# Changing a minibinder against Hymenobacter shikimate kinase

Target, shikimate kinase from Hymenobacter: MVNETRVYLIGMPGAGKTTLGRALATCLEMPFRDLDEEIVAQEKRSIPDIFAAEGQDYFREVEAAVLRIVAANQPRMVLATGGGTPCFHQNMDFLLATGTPLYLAVSVPELVQRLRLSLSRRPLLTDIPDEKALTAHISETLALRQQFYDRAPLRCEGTCTVEAMWRLLHMYYTTC

Starting binder: MKNMTPEEFYEYAQKDEHKEKFKKLAKEYEEEFKDEEEYSQEDIFEIILIVMSLMPDEFEEKLN

Predicted structure:
Amino acid sequence: MVNETRVYLIGMPGAGKTTLGRALATCLEMPFRDLDEEIVAQEKRSIPDIFAAEGQDYFREVEAAVLRIVAANQPRMVLATGGGTPCFHQNMDFLLATGTPLYLAVSVPELVQRLRLSLSRRPLLTDIPDEKALTAHISETLALRQQFYDRAPLRCEGTCTVEAMWRLLHMYYTTC
Amino acid sequence: MKNMTPEEFYEYAQKDEHKEKFKKLAKEYEEEFKDEEEYSQEDIFEIILIVMSLMPDEFEEKLN
Repeated sequence: MVNETRVYLIGMPGAGKTTLGRALATCLEMPFRDLDEEIVAQEKRSIPDIFAAEGQDYFREVEAAVLRIVAANQPRMVLATGGGTPCFHQNMDFLLATGTPLYLAVSVPELVQRLRLSLSRRPLLTDIPDEKALTAHISETLALRQQFYDRAPLRCEGTCTVEAMWRLLHMYYTTC
Repeated sequence: MKNMTPEEFYEYAQKDEHKEKFKKLAKEYEEEFKDEEEYSQEDIFEIILIVMSLMPDEFEEKLN
């Protein structure tokens, strides 16, 4: 039963991991967890504070440890992960061994459009970075991460909905 | 000022002379995304680095 396992949402920033994950958890009647919130609870400081004070290597070590703790304590959940989570410390192997990663495969143009719209709503940003520069960075980052995301047994492309994710999960658990 | 990659900007911002101002600036930008549901805190920090690295003149002054 899909309701008796862990579903891990993975994908680039802006793919909808938290919003769609919360809605999916409600639909499946499972707890929703956010890996970043679990990290903050353990470290007692925000993710930007951790990066600024300790650096990326430390953050990734804490992330890997907290991921394993959360999974050990939550046999059933929908877990939203960070964009980089699958890419470090054999975390993708762990996600595959302990649950079902579901990749929210949003195109680069759509990711850039979402980011530009989000930035335009922020009063502290008087200018929005050049669209071509944003596209280049996001494309480059995705290229580095794609090998990890592609290992997910399930992917939802384009306009992903809770119904689409639900159908993918049910087909996966009934046909396998 | 010359554009930096996000990684180059991050290393520049981590220098002892910039670190406290960088932490304050990152926190201000995090507060701007407080109601944002589409981006996790890790994702927001990644976005902040991208934005700062693409507008280095504005943020170099804020860090100094």

Every structure and outcome here comes from computed predictions, not from measurement.

## E32I+E42R+L54A

Binder E32 touches target R122, P123 and L124, E42 forms a salt bridge with target R60, and L54 rests on target P129, A133 and L134. Placed in the starting design, E32I+E42R+L54A shifts predicted binding unfavorably.

R42 pairs with target D36 and E63 but sits near positive R60, while A54 reaches only target P129. Repulsion and lost packing may both contribute.

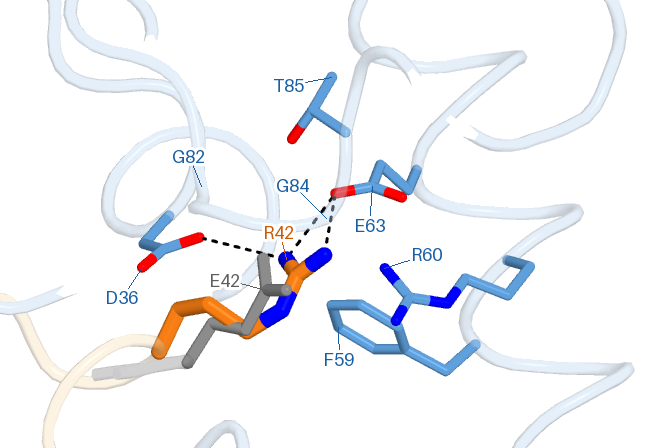
Binder change E42R, old side chain gray and new orange, with target residues including D36, R60 and E63 in blue. Throughout, dashed lines are the polar contacts of just the one model drawn; the text counts only contacts that most of the models share.

## Q14R+E37L+E42W

Binder Q14 hydrogen-bonds to target A52, E37's backbone bonds to target T19, and E42 pairs with target R60. The Q14R+E37L+E42W mutant is predicted to bind less tightly than the start.

W42 lies against target I47, F51, F59 and R60, and R14 loses the hydrogen bond. Tryptophan may be too bulky for this partly polar pocket, though its effect is not isolated.

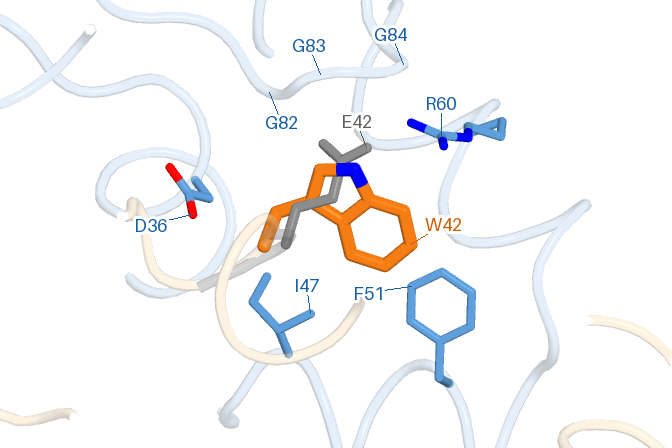
E42W among target D36, I47, F51 and R60.

## Y10M+Q41K

Binder Y10 and Q41 hydrogen-bond to the backbones of target F51 and I47, respectively. The model suggests that Y10M+Q41K leaves affinity about where it was.

Those bonds disappear, but M10 still touches target F51 and K41 still contacts target D36. The remaining packing may suffice.

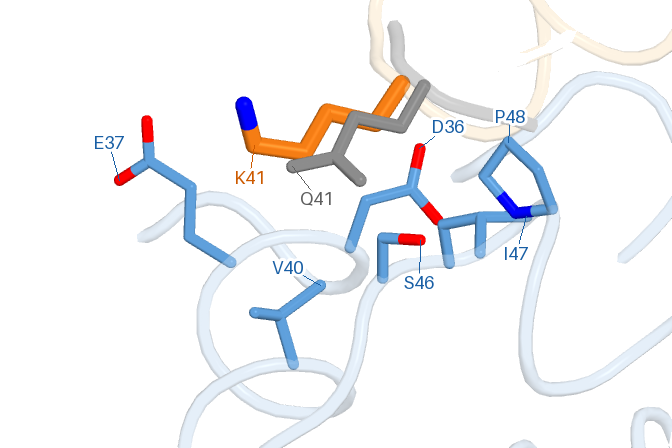
Q41K beside target D36, E37 and I47.

## E28W+E38A+D43M

Binder E28 and E38 only graze the target, whereas D43 forms a salt bridge with target K17 and bonds to the backbone of target G83. Versus the start, E28W+E38A+D43M is expected to bind worse.

W28 gains packing against target L124, A38 makes no lasting contact, and M43 retains only target P13. Losing aspartate's polar partners is the likeliest cost.

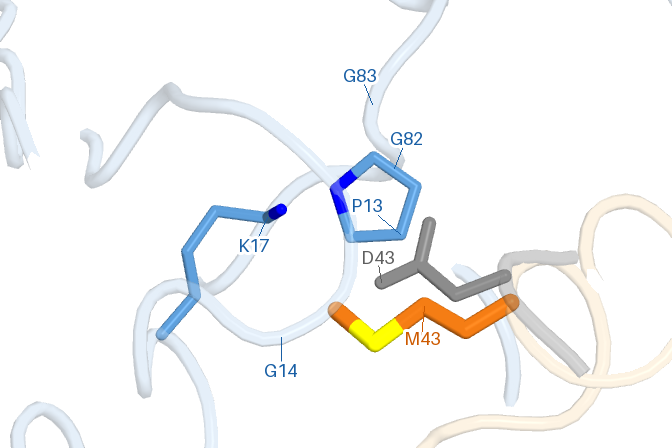
D43M near target P13, K17 and G83.

## Y29T+D43I

Binder Y29 leans on target L125, while D43 engages target P13, K17 and G83. Introducing Y29T+D43I shifts predicted binding sharply for the worse.

T29 merely brushes target L124, and I43 keeps only target P13. Like methionine, isoleucine cannot balance target K17's charge, and lost tyrosine packing may deepen the damage.

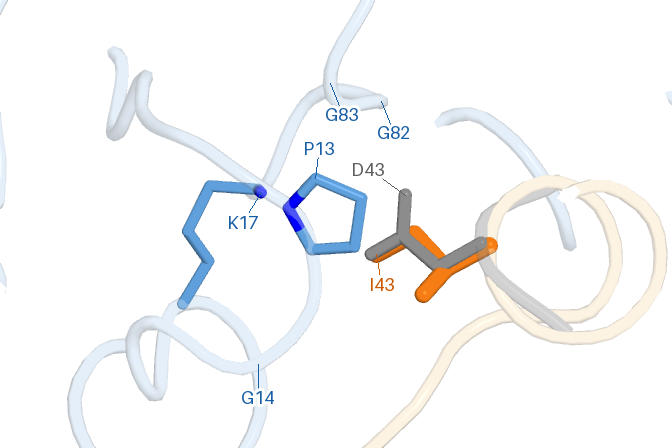
D43I near target P13, K17 and G83.

## F22M+Q41H

Binder F22 touches target A52, and Q41 lies against target D36 and I47. The F22M+Q41H mutant is predicted to bind about as tightly as the start.

M22 has no persistent target contact, while H41 preserves glutamine's packing without the hydrogen bond to target I47. That bond again looks dispensable.

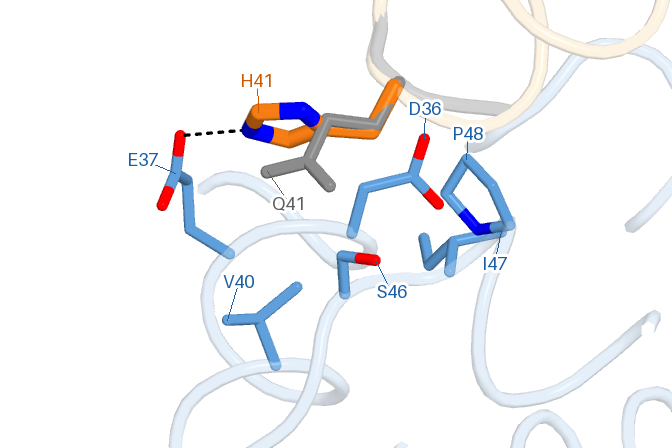
Q41H beside target D36, S46 and I47.

## Q14I+Y39R

Binder Q14 bonds to target A52, and Y39 covers target P13, G14 and L115, bonding to the leucine's backbone. The model suggests that Q14I+Y39R leaves affinity lower than before.

I14 makes only glancing contact. R39 touches target G14 and bonds to target S118, but abandons target P13 and L115. A flat ring probably suits this surface better than a flexible, charged chain.

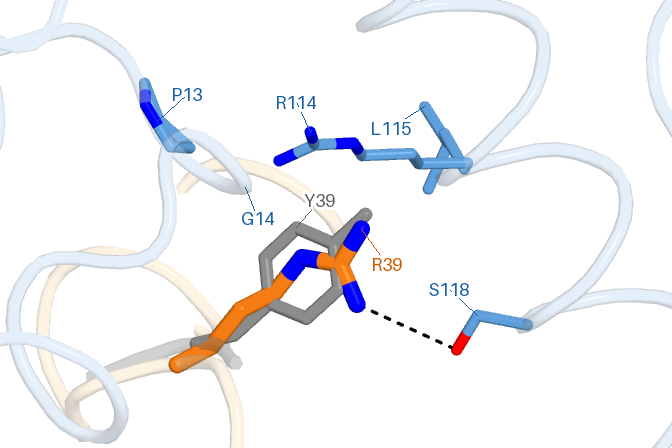
Y39R among target P13, G14, L115 and S118.

## E32L+E38G

Binder E32 contacts target R122, P123 and L124, while E38 scarcely reaches the target. Versus the start, E32L+E38G is computed to bind about equally well.

L32 settles against target L119 and R122, and G38 stays marginal. The new packing may offset what is lost.

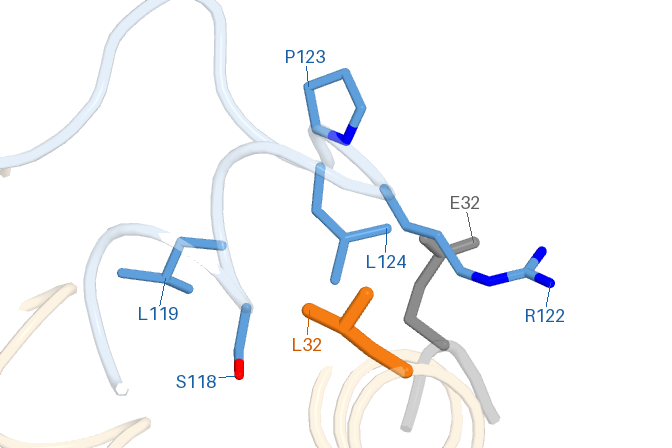
E32L near target L119, R122 and L124.

## F22S+E32V

Binder F22 rests on target A52, and E32 on target P123 and L124. Placed in the starting design, F22S+E32V weakens predicted binding.

S22 loses steady target contact, and V32 touches target R122 and L124. Contacts alone do not explain this result, since the tolerated F22M+Q41H mutant also gives up position 22's contact.

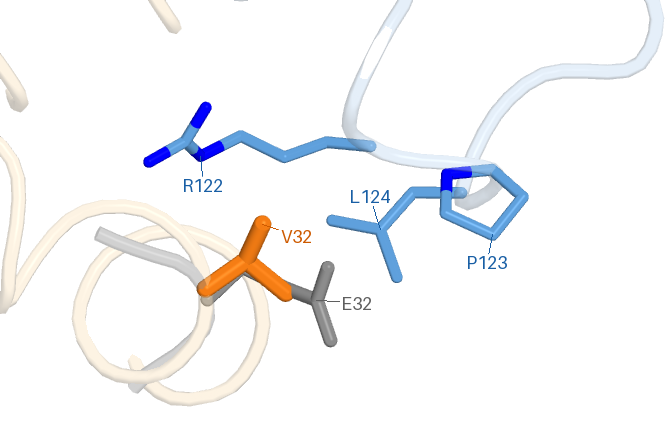
E32V beside target R122, P123 and L124.

## Y10M+E28K

Binder Y10 touches and hydrogen-bonds to target F51, while E28 skims target L124. The Y10M+E28K mutant is predicted to bind about as tightly as the start, still the best design so far.

M10 keeps the packing, and K28 rests against target L124. Tyrosine's hydroxyl again seems unnecessary.

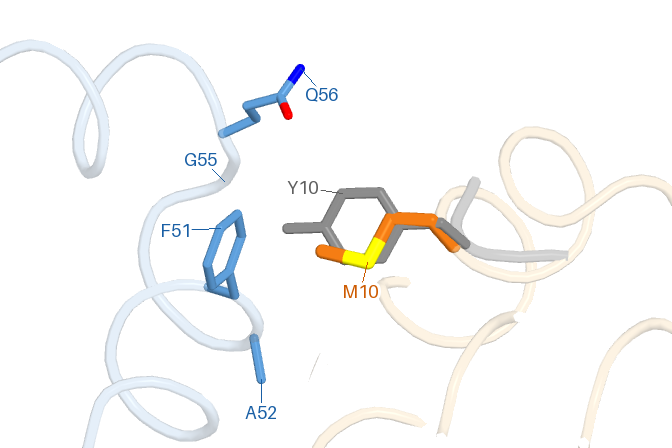
Y10M near target F51, A52 and Q56.

## A26V+E42S

Binder A26 hardly reaches target P48. Binder E42 pairs with target R60 but lies near the target's acidic D36 and E63. The model suggests that A26V+E42S raises affinity, and both changes carry forward.

V26 now packs against target P48, while S42 hydrogen-bonds to target D36 and touches target I47 and F59. Filling a gap, easing repulsion, or both could explain the gain.

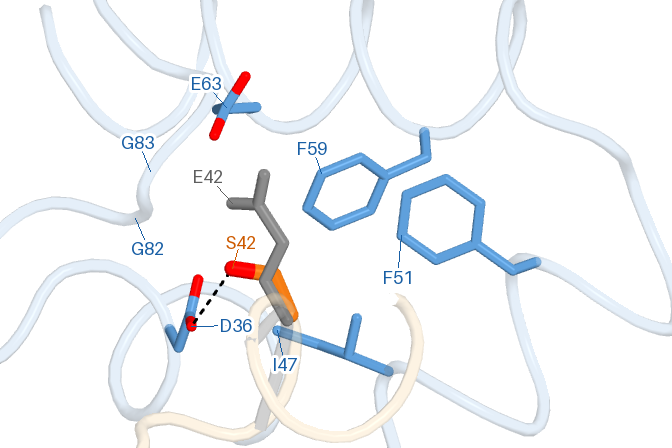
E42S among target D36, I47, F59 and E63.

## Y10F+E36R+E37K

Binder Y10 bonds to the backbones of target F51 and Q56, E36 pairs with target R122, and binder E37 grazes target T18 and T19. Versus the best design so far, Y10F+E36R+E37K is expected to bind worse.

F10 retains packing only, K37 remains peripheral, and R36 approaches target R121. Exchanging attraction for repulsion at position 36 is a plausible cause.

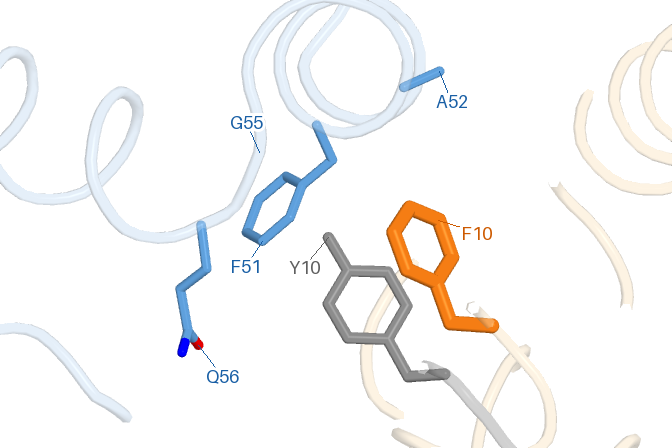
Y10F near target F51 and Q56.

## E38Y+Y39E

Binder E38 now forms a salt bridge with target R114, and Y39 covers target P13, G14 and L115. Placed in the best design so far, E38Y+Y39E shifts modelled binding unfavorably.

Y38 touches target G14, but E39 only brushes target T18. A tyrosine next door apparently cannot replace the ring at position 39, and the lost salt bridge may also matter.

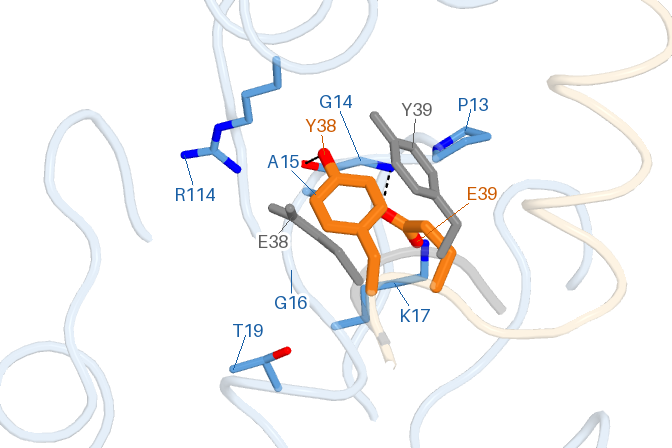
E38Y+Y39E near target P13, G14 and R114.

## K23R+S42E

Binder K23 touches target A52 and A53, and S42 bonds to target D36. The K23R+S42E mutant is predicted to bind more tightly than the best design so far, and replaces it.

R23 adds a salt bridge with target D49, while the restored E42 regains target R60 and G84. Position 42 has now changed in both directions in improved mutants, so the accompanying changes may supply the gains, though neither is tested alone.

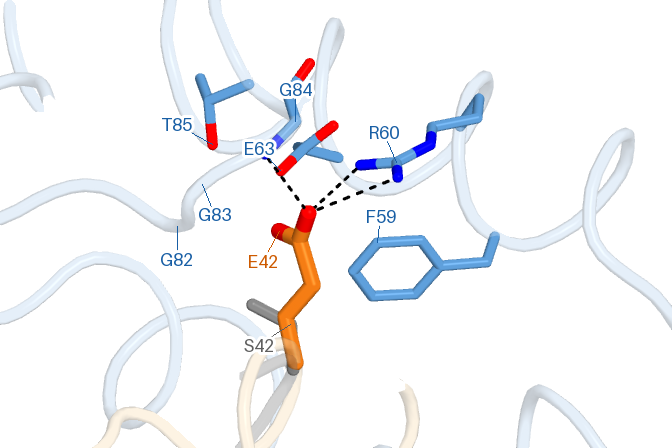
S42E among target F59, R60, E63 and G84.

## P6S+Q14V

Binder P6 rests on target H137, while Q14 now just skims target F51 and G55. The model suggests that P6S+Q14V leaves affinity lower than before.

S6 hydrogen-bonds to target H137, and V14 scarcely reaches target A52. The new bond may not repay the loss of proline's packing and rigidity.

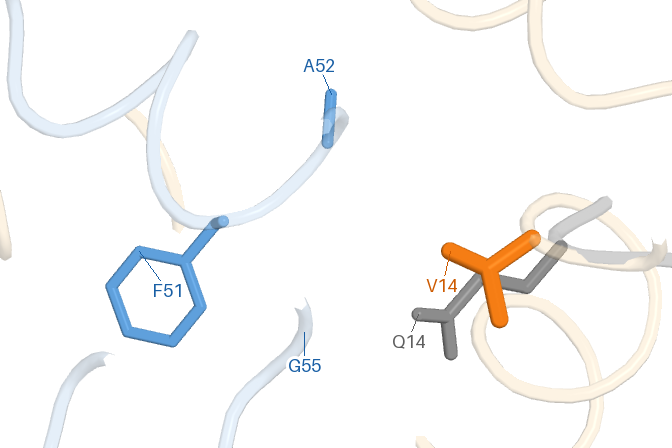
Q14V near target F51, A52 and G55.

## Q14M+S40G+I50L

Binder Q14 and S40 make only faint target contact, and I50 touches target H137. Versus the best design so far, Q14M+S40G+I50L is computed to bind better, and all three changes are kept.

M14 reaches target A52, L50 spans target L134 and H137, and G40 stays marginal. Broader nonpolar packing is a likely reason, but no single change can claim the credit.

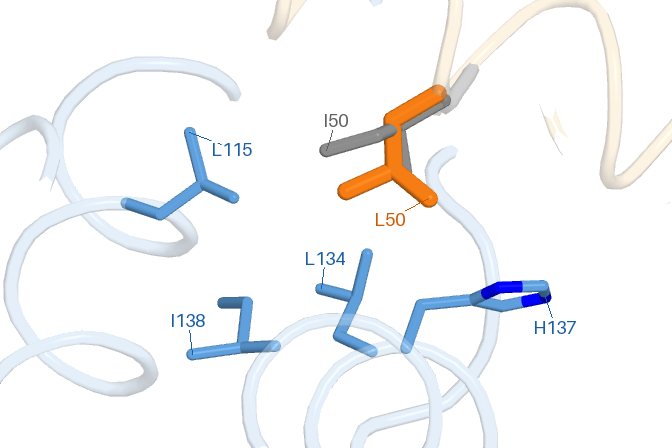
I50L among target L115, L134, H137 and I138.

## E32L+E38D+Q41G

Binder E32 bonds to target R122 and L124, E38 bonds to target T19, and Q41 nestles against target D36, S46, I47 and P48. Added to the best design so far, E32L+E38D+Q41G weakens predicted binding.

L32 loses the bond to target L124, D38 keeps target T19, and G41 retains only its backbone bond to target D36. Glycine is the likeliest cause, since it removes packing and tends to destabilize helices.

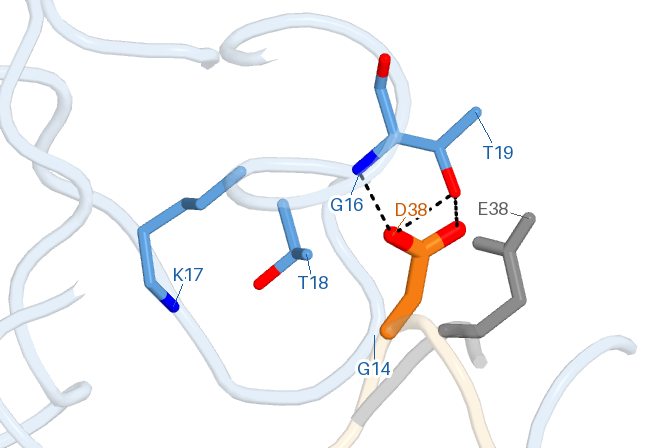
E38D near target G14, G16 and T19.

## E38D+V51I

Binder E38 bonds to target T19, and V51 touches target L119 and L125. The E38D+V51I mutant is predicted to bind about as tightly as the best design so far, and is not adopted.

Both conservative replacements keep their partners. This suggests that E38D contributes little to the previous mutant's decline.

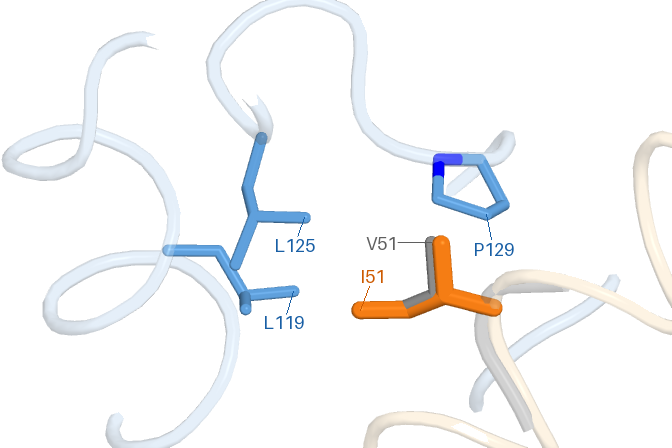
V51I beside target L119, L125 and P129.

## The design with Q14M+K23R+A26V+S40G+I50L

The best design overall: MKNMTPEEFYEYAMKDEHKEKFRKLVKEYEEEFKDEEEYGQEDIFEIILLVMSLMPDEFEEKLN

It carries these five changes, with position 42 back to glutamate. Its interface is modelled confidently, and it is predicted to bind far better than the start.

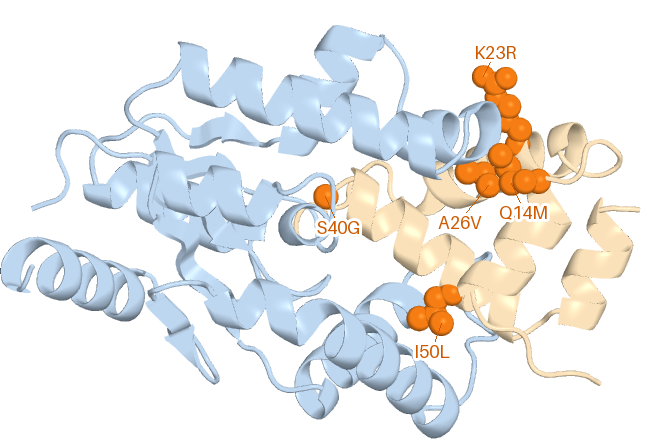
The final complex, with the target pale blue, the binder pale orange and side chains that differ from the start as orange spheres.

## What this target wants from a binder

Because every mutant combines changes, preferences at single positions are inferences. The predictions favor a binder with aspartate at 43 facing target K17, tyrosine at 39 over target P13 and G14, and glutamate at 36 near target R122. At binder position 42, they accept glutamate or serine.

Around this center, they favor arginine at 23 for target D49, along with nonpolar side chains that reach the surface: methionine at 14 for target A52, valine at 26 for target P48, and leucine at 50 for target L134 and H137. Binder position 10 tolerates methionine, and 41 tolerates lysine or histidine.

The predictions disfavor binders with hydrophobic residues at 43, charged residues at 39, arginine at 36, bulky arginine or tryptophan at 42, or glycine at 41.